Student: How does a minibinder grip a site where hydrophobic patches on helices are interspersed with acidic and basic side chains? The target is a serine/threonine phosphatase domain-containing protein from Thermoplasmata.

Target sequence: MSGHGASELEECLGEVKEIMEKEPSLVEASGRIMIAGDTHGDLKVTKAIAGRFFEEDFDYLVFLGDYIDRAPLDIGSSIHNINYLLSLKRDMPKEIILLKGNHEANYAIPCHPYVFREEVENAYPGMHEKYVEVFENMPLMVISNKVFASHGGILKGFGLRELREVDKNDLHAIESLTWSDPEFSQIFRGIGIPYGRKDLEEFLNGIGASVLIKGHDYSTNGMAIYGGKCLTIFSSRSYKDMGNSGILIAEIKSEVGGIDDVKVKNLSDGKWRDYATEIIE

Starting binder: DDDDLDEIARARTRRERRRAIWRRYDRLIDDVEAGLGGDPDDIDDAWFELREYGRRLAAAFALR

The two are predicted to dock like this:
Amino acid sequence: MSGHGASELEECLGEVKEIMEKEPSLVEASGRIMIAGDTHGDLKVTKAIAGRFFEEDFDYLVFLGDYIDRAPLDIGSSIHNINYLLSLKRDMPKEIILLKGNHEANYAIPCHPYVFREEVENAYPGMHEKYVEVFENMPLMVISNKVFASHGGILKGFGLRELREVDKNDLHAIESLTWSDPEFSQIFRGIGIPYGRKDLEEFLNGIGASVLIKGHDYSTNGMAIYGGKCLTIFSSRSYKDMGNSGILIAEIKSEVGGIDDVKVKNLSDGKWRDYATEIIE
Amino acid sequence: DDDDLDEIARARTRRERRRAIWRRYDRLIDDVEAGLGGDPDDIDDAWFELREYGRRLAAAFALR
């Protein structure tokens, strides 16, 4: 059932796989960084994020994972969102950093529901495995300007040297970094390794970072818990009926000594507006 | 869209040029999205052209 569009898509997927194969689990980036959280198929928001990145003076655009599943009804399928991001990654491989979320890690630790396979097979029969080959190669972590960023969590007991050696497909690393939540959040998912304030402080101190920026949890979007050391960013319209506070991104243009050095923006009425991060002790 | 090409041609700063090229790139993705379930050749043409504007975007970004 594949047409000519499937051959160009397959080529793009192969190219991105090769690019990502050369990327480490921990991407170390120096410069001005924009960070987006879960986009969950929201191509409209993803385009607004990319637009701001290209119009403003940034060096890197980091997405924290969860690009697929739960697309808004007006978009209809999450394949559009991931295809846009992968085409950007192909074309600007140094500037675009796509971290693995728990939905992209379904091949290793199943998530429920996972509707992405059906979405792919409906649009491009036979192509789902090519997407999985890309997902297997996505990095897990970014460190920049004393910020550590991942989809959901940390690796307790790891220093910077150990983080640099993490295999992108290590099951413990995937569980810890993509499924975990802070103990503060009181979320029980049946998987993941909860981390408290002391766990986070020890981890950040051990790697020379000041703040964790993560996604994963819409309910703490825009909150910097643990005295400002753990900021959650969620970047989609998903879960608005369940308390998602907005469509947020983080911007870092210099070294971060604490949460006050991180600028947060909210997309509202087609414009990016300053957002007052809620600091929780 | 010919309006996108005119915007690129009229850009007077590196920032304006980068923005104009990105807008073309963004529109080409819309063509891919709109074409799913339609003529496969149109989808492939949009993907192929997207690659060209990806190269231009990267070049414009490098000059900032």
């Amino acid at each position: 059932m594949s047409g000519h569009g499937a051959s160009e898509l397959e080529e793009c997927l192969g190219e991105v796989k090769e690019i990502m194969e050369k990327e480490p689990s921990l991407v170390e980036a120096s410069g001005r960084i924009m960070i987006a959280g879960d986009t969950h198929g929201d191509l409209k928001v993803t385009k607004a994020i990319a637009g701001r990145f290209f119009e403003e003076d940034f060096d890197y655009l980091v997405f924290l994972g969860d690009y697929i599943d739960r697309a808004p009804l007006d978009i209809g399928s999450s394949i559009h969102n991931i295809n846009y991001l992968l085409s950007l990654k192909r074309d600007m491989p140094k500037e675009i950093i796509l971290l693995k979320g728990n939905h992209e890690a379904n091949y290793a630790i199943p998530c429920h529901p996972y509707v992405f396979r059906e979405e792919v097979e409906n649009a491009y029969p036979g192509m789902h495995e090519k997407y999985v080959e890309v997902f297997e190669n996505m990095p897990l972590m970014v460190i920049s300007n004393k910020v550590f960023a991942s989809h959901g969590g940390i690796l307790k007991g790891f220093g910077l040297r150990e983080l640099r050696e993490v295999d992108k497909n290590d099951l413990h690393a995937i569980e810890s970094l993509t499924w975990s939540d802070p103990e503060f959040s009181q979320i029980f998912r049946g998987i993941g390794i909860p981390y408290g304030r002391k766990d986070l402080e020890e981890f950040l101190n051990g790697i020379g970072a000041s703040v964790l920026i993560k996604g994963h949890d819409y309910s703490t979007n825009g909150m910097a818990i643990y005295g400002g050391k753990c900021l959650t960013i969620f970047s989609s319209r998903s879960y608005k009926d369940m308390g998602n506070s907005g469509i947020l991104i983080a911007e870092i243009k210099s070294e971060v000594g604490g949460i006050d050095d991180v600028k947060v923006k909210n997309l509202s009425d087609g414009k990016w507006r300053d957002y007052a991060t809620e600091i929780i002790e | 869209d010919d309006d996108d090409l005119d915007e690129i041609a009229r850009a007077r700063t590196r920032r304006e040029r980068r923005r104009a090229i990105w807008r073309r790139y963004d529109r080409l993705i819309d063509d891919v999205e709109a074409g799913l379930g339609g003529d496969p050749d149109d989808i492939d043409d949009a993907w192929f052209e997207l690659r060209e504007y990806g190269r231009r975007l990267a070049a414009a970004f490098a000059l900032r």

Tutor: It has to cover the patches while accommodating the charges. Initially, the binder's second helix lies against target Lys47, Phe54, Glu55 and Tyr84, and its third runs from target His4 and Glu8 to Met92. All structures and effects here are computed, and none is measured.

Student: With that design as our template, what does F61W do?

Tutor: It is predicted to strengthen binding and becomes the template. Binder Trp61 touches the same target residues as phenylalanine: Phe53, Phe54, Met92 and Glu95. The larger ring may cover them better. Elsewhere, binder Trp47 gains a hydrogen bond to target Tyr124.

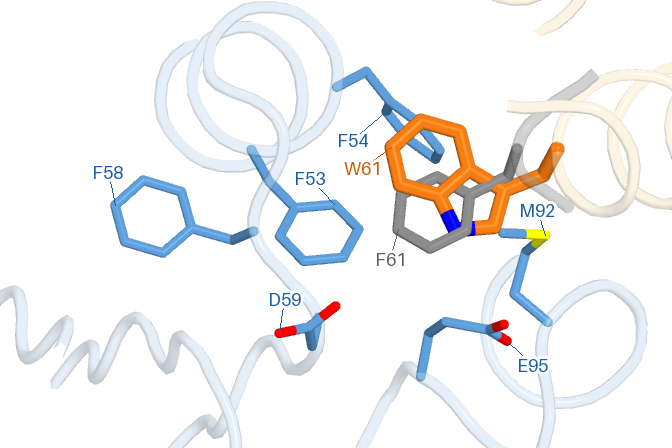
F61W beside target Phe53, Phe54, Met92 and Glu95, with the old side chain gray, the new one orange and target residues blue. The close-ups each come from a single predicted structure, whose polar contacts are dashed; the text goes by what most predictions agree on, which may be fewer bonds.

Student: And P40V?

Tutor: It ranks worse, so proline stays. Binder Pro40 rests against target His4, whereas the valine variant cannot be placed reliably. Proline's constrained backbone may help set up the third helix.

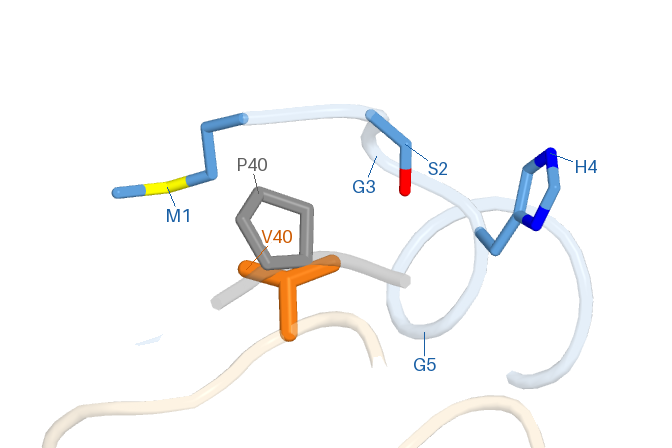
P40V near target His4 and Gly5.

Student: What about R15N?

Tutor: The predicted effect is negative, and the template stands. Binder Arg15 lies against target Glu55 and hydrogen bonds to its backbone. Asparagine may be too short for that, but the variant's position is too uncertain to tell.

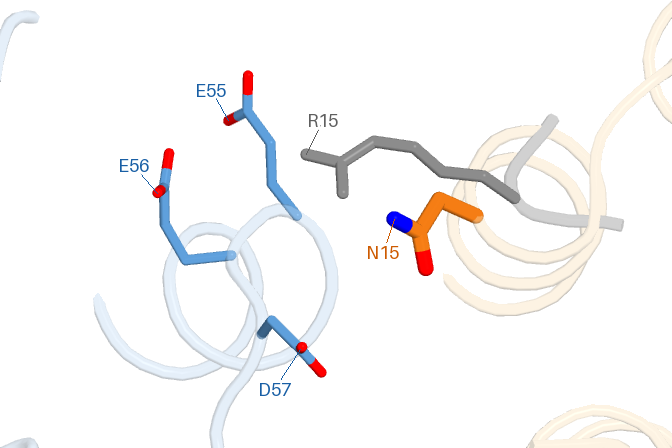
R15N near target Glu55, Glu56 and Asp57.

Student: How does Y25D+E33Q fare?

Tutor: It is far less likely to bind, by the model, and is dropped. Binder Tyr25 covers target Tyr84, Ser87 and Leu88 and hydrogen bonds to Asp91, while binder Glu33 touches target His80. No dependable arrangement emerges for the variant. Replacing a ring with an acid near Asp91 looks costly, though neither edit is tested alone.

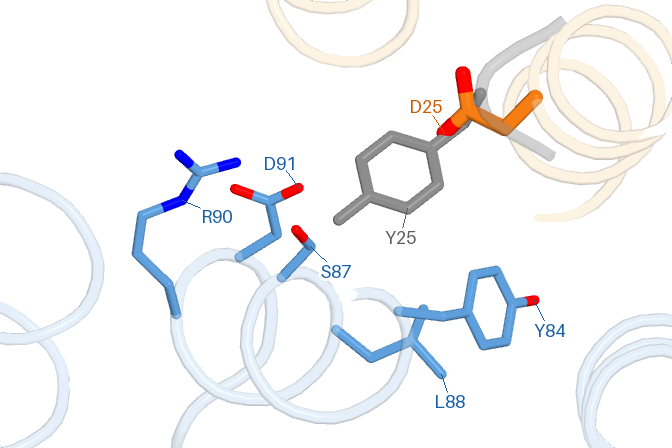
Y25D near target Tyr84, Ser87, Leu88 and Asp91.

Student: What happens with W22F+Y25W?

Tutor: The modelled interaction gets stronger, and both edits enter the template. Binder Phe22 keeps the packing on target Ala50, Gly51 and Phe54. Binder Trp25 still covers target Tyr84, Ser87 and Leu88 and bonds to Asp91, although tyrosine's hydrogen bonds to the target backbone disappear. The contacts don't explain the gain or show which edit supplies it.

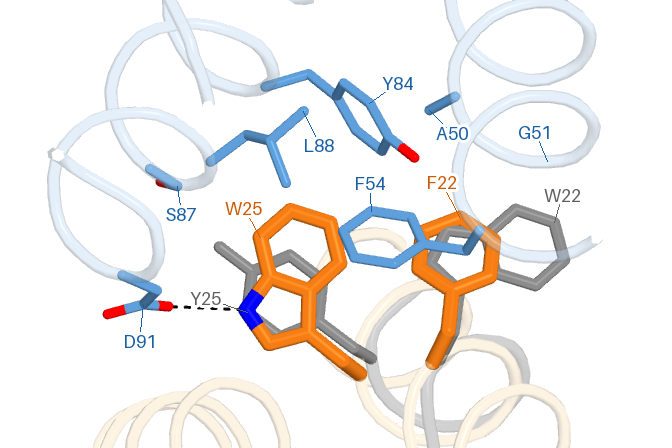
W22F+Y25W with target Ala50, Gly51, Phe54, Tyr84, Leu88 and Asp91.

Student: What does P40L do?

Tutor: It ranks far worse and is discarded. Leucine only grazes target Gly5, where proline sat against His4. Binder Trp47 picks up target Cys12, but binder Arg18 loses its hydrogen bond to the backbone of target Phe54. Together with valine, this suggests proline's geometry matters more than hydrophobic bulk.

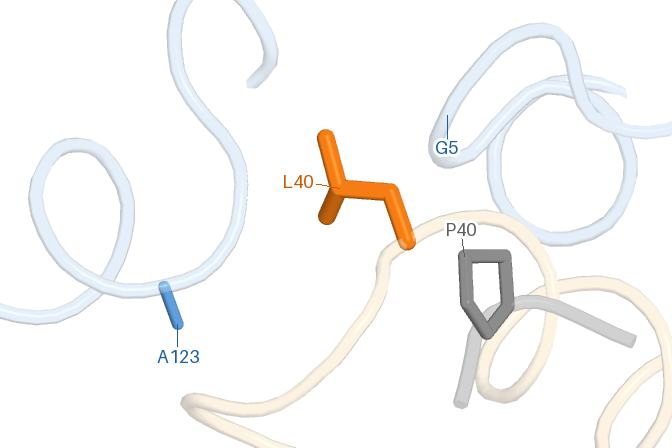
P40L near target Gly5 and Ala123, with the old binder laid onto the new pose.

Student: And R51Y?

Tutor: It is predicted to weaken binding greatly, so arginine stays. Binder Arg51 forms salt bridges with target Glu11 and Glu15 and lies against target Arg90, despite their like charges. Tyrosine cannot form salt bridges, a plausible cause, though the variant yields no trustworthy complex to inspect.

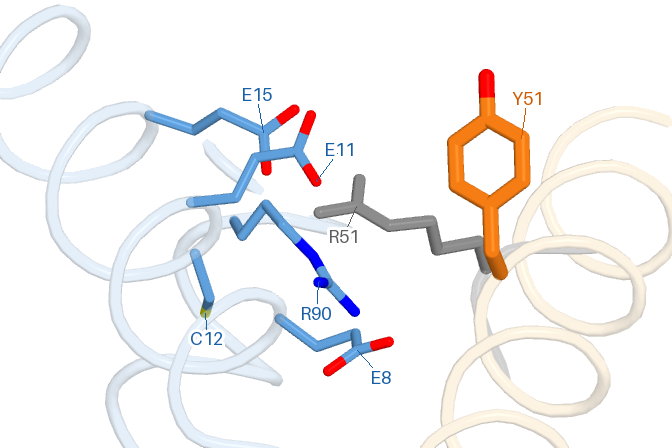
R51Y near target Glu11, Glu15 and Arg90, with the variant laid onto the earlier design's pose.

Student: What about R15F?

Tutor: The predicted effect is strongly negative, and the edit is rejected. Binder Phe15 touches target Glu55 but cannot make arginine's hydrogen bond to its backbone. Hydrogen bonds from binder Arg18 to target Phe54 and binder Glu33 to target Asn83 also vanish. A nonpolar ring probably suits this acidic edge poorly.

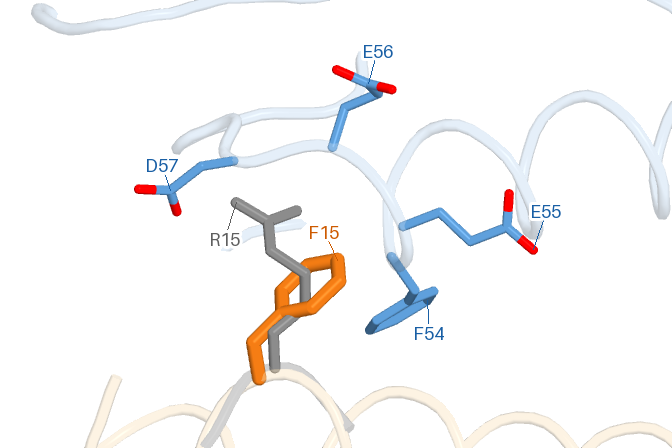
R15F near target Phe54, Glu55, Glu56 and Asp57.

Student: How does I29F fare?

Tutor: It ranks better and joins the template. Binder Ile29 packs only against target Tyr84, whereas phenylalanine also reaches Leu43 and Asn83, apparently filling spare room. Binder Glu33 meanwhile trades its hydrogen bond with target Asn83 for contact with His80.

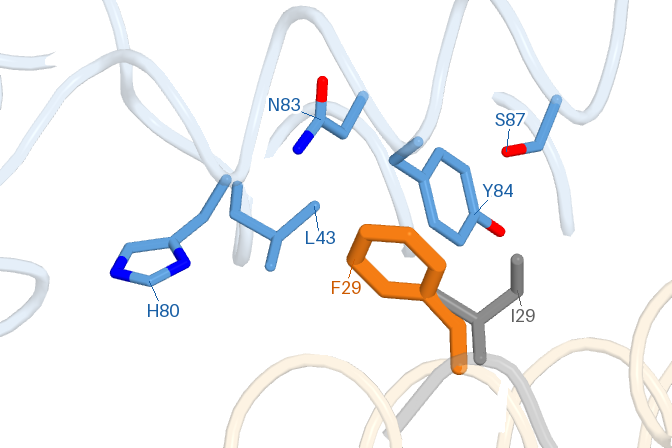
I29F among target Leu43, His80, Asn83 and Tyr84.

Student: What comes of R51Q+L57S?

Tutor: The modelled interaction gets weaker, so neither edit is kept. Binder Gln51 hydrogen bonds to target Glu8 and Arg90, but arginine's salt bridges, now with Glu15 and Asp91, are gone. Binder Ser57 gives up leucine's packing on target Phe54 and Met92. Either loss could be responsible.

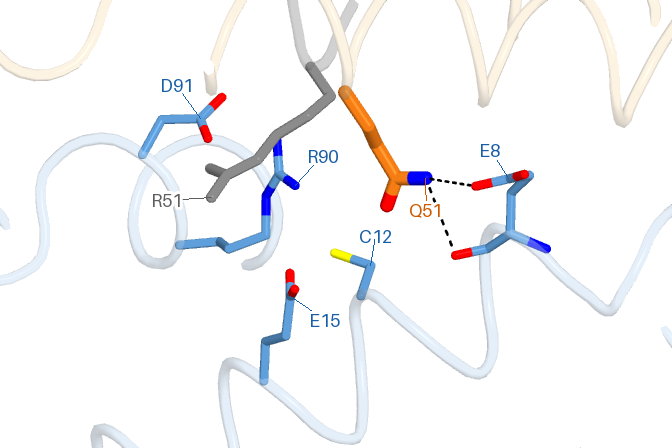
R51Q near target Glu8, Glu15, Arg90 and Asp91.

Student: And F22I+D30Q+D44N+W61Y?

Tutor: This variant is less likely to bind, by the model, and the template is unchanged. Binder Ile22 keeps target Phe54 but loses Ala50 and Gly51. Binder Gln30 gives up a salt bridge to target Lys47, and binder Asp26 loses its own. Binder Asn44 stays against target Gly5 and Glu8, while binder Tyr61 retains tryptophan's packing partners and adds hydrogen bonds to the target backbone. The lost packing and charge pairs may outweigh those additions, but no edit is isolated.

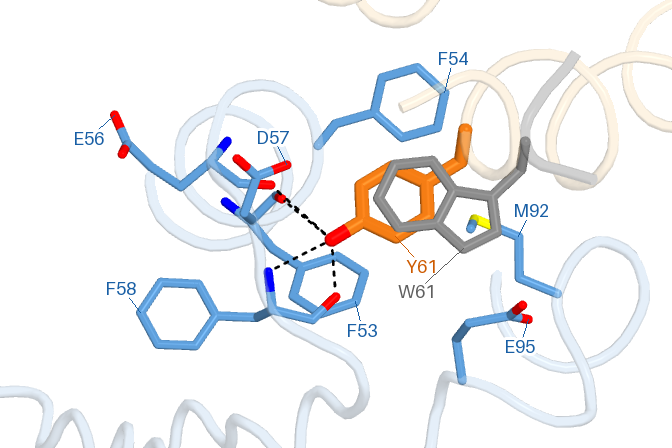
W61Y near target Phe53, Phe54, Phe58, Met92 and Glu95.

Student: What about D26K+D30N+E33K+D44F?

Tutor: It ranks far worse and is set aside, with its placement unresolved. In the template, binder Asp26 and Asp30 pair with target Lys47, Glu33 bonds to target His80, and Asp44 hydrogen bonds around target Gly5, Ser7 and Glu8. All four acids go together, so repulsion between binder Lys26 and target Lys47 is only one possible cause.

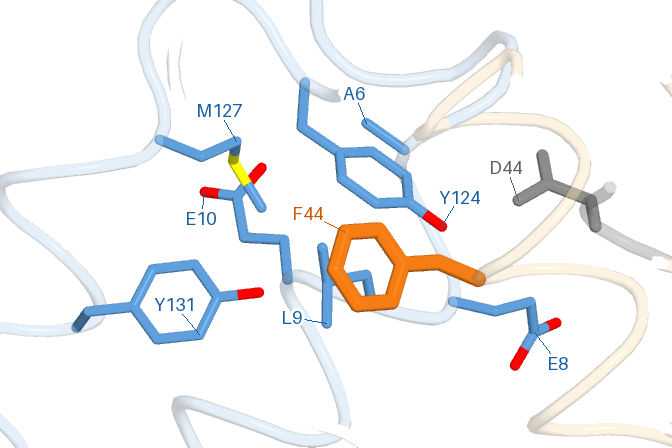
D44F near target Ala6, Glu8, Leu9 and Tyr124, with the variant laid onto the earlier design's pose.

Student: What does F48R do?

Tutor: It is predicted to strengthen binding, and the template takes it. Binder Phe48 hardly reaches target Glu8. Arginine lies against that residue and forms a salt bridge, which likely makes better use of an acidic neighbour.

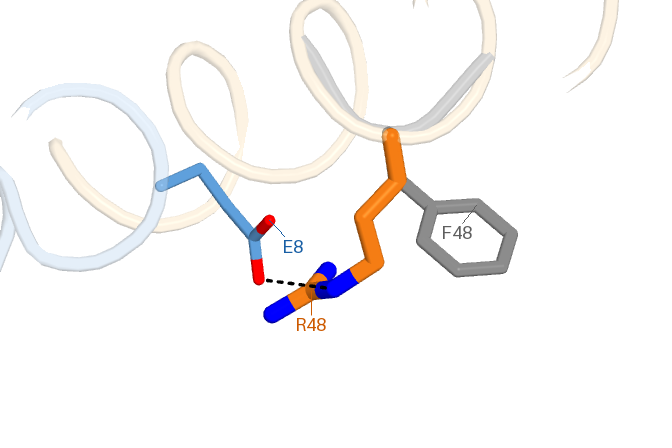
F48R beside target Glu8.

Student: And R51N?

Tutor: The modelled interaction gets much weaker, so Arg51 remains. Binder Asn51 touches and hydrogen bonds to target Arg90 but loses the salt bridges to Glu15 and Asp91. Removing the like-charge encounter evidently doesn't compensate. With the tyrosine and glutamine variants, this points to a preference for a long, positive side chain.

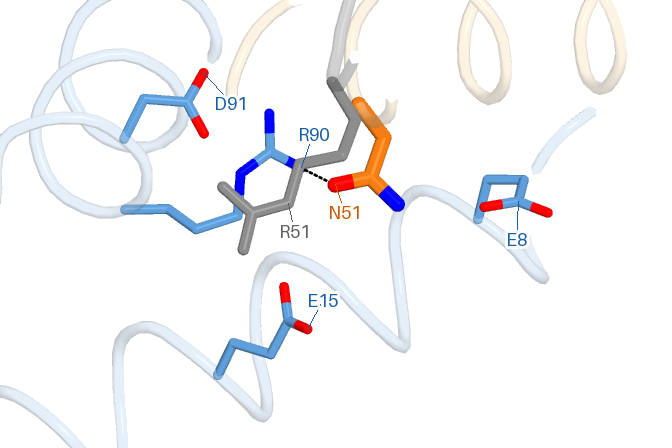
R51N near target Glu15, Arg90 and Asp91.

Student: How does L50W fare?

Tutor: The predicted effect is negative, and leucine is retained. Binder Leu50 just brushes target Ser87, Arg90 and Asp91, while tryptophan packs against the first two. However, binder Asp44 loses its packing and backbone hydrogen bond with target Glu8, and binder Trp47 loses target Leu9. The bulk may displace the helix from those contacts.

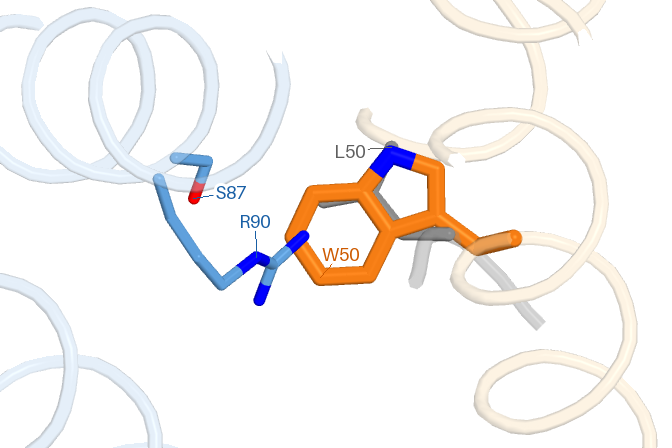
L50W beside target Ser87 and Arg90.

Student: What happens with R15Q+F22W+E33V+D44N?

Tutor: It is more likely to bind, by the model, and all four edits are kept. Binder Gln15 has no lasting target contact, but binder Arg19 takes over the hydrogen bond to the backbone of target Glu55, so Arg15 is replaceable in this setting. The restored binder Trp22 covers target Ala50, Gly51 and Phe54, as phenylalanine did. Binder Val33 keeps target His80 but loses Leu43. Binder Asn44 hydrogen bonds to target Ser7 and the Glu8 backbone, and shedding a negative charge there may ease repulsion. Still, D44N also appears in a variant that ranks worse, and no single edit can take the credit.

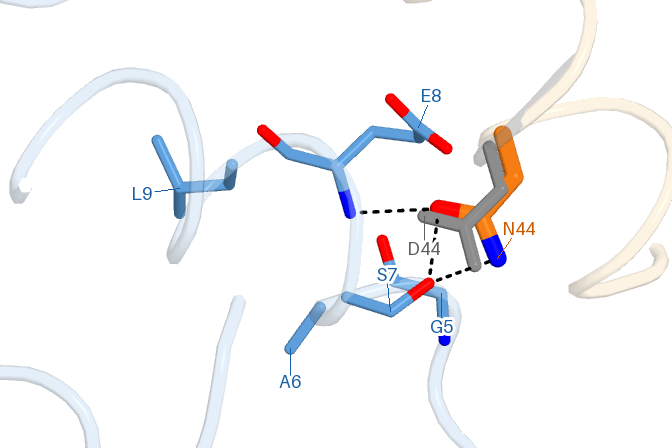
D44N near target Gly5, Ser7 and Glu8.

Student: Which design is best overall?

Tutor: This last template, which ranks far better than the start and has a confidently predicted interface. Its net edits are R15Q+Y25W+I29F+E33V+D44N+F48R+F61W.

Final binder: DDDDLDEIARARTRQERRRAIWRRWDRLFDDVVAGLGGDPDDINDAWRELREYGRRLAAAWALR

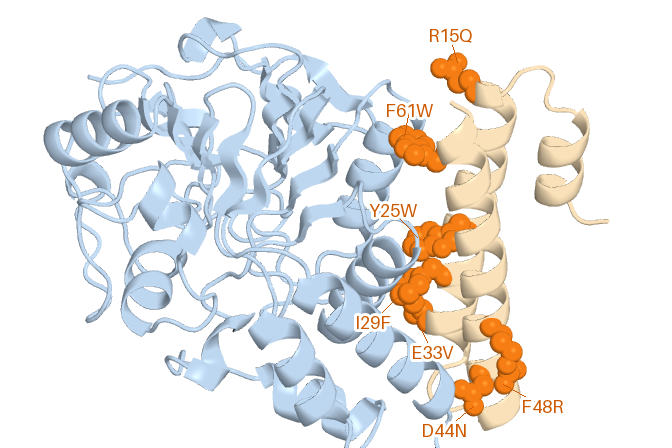
The final complex, with the target pale blue, the binder pale orange and side chains that differ from the start as orange spheres.

Student: So what does this target want from a binder?

Tutor: The predictions favor aromatic rings on the hydrophobic patches: tryptophan or phenylalanine at binder position 22 over target Ala50, Gly51 and Phe54, Trp25 and Phe29 around target Tyr84, and Trp61 against target Phe53 and Met92. Binder Trp47, never varied, covers target Leu9 and Cys12, and binder Leu57 adds packing on target Phe54.

They also favor matched charges: binder Arg48 for target Glu8, Arg51 for target Glu15 and Asp91, and, on less direct evidence, Asp26 and Asp30 for target Lys47. Binder Arg19 and Arg23 pair with target Glu55, and a small polar residue fits position 44.

In the binder, the predictions argue against replacing Pro40 with valine or leucine, neutralizing Arg51, putting asparagine or phenylalanine at 15, or enlarging Leu50 to tryptophan. Extra bulk appears useful where it adds packing without costing established contacts.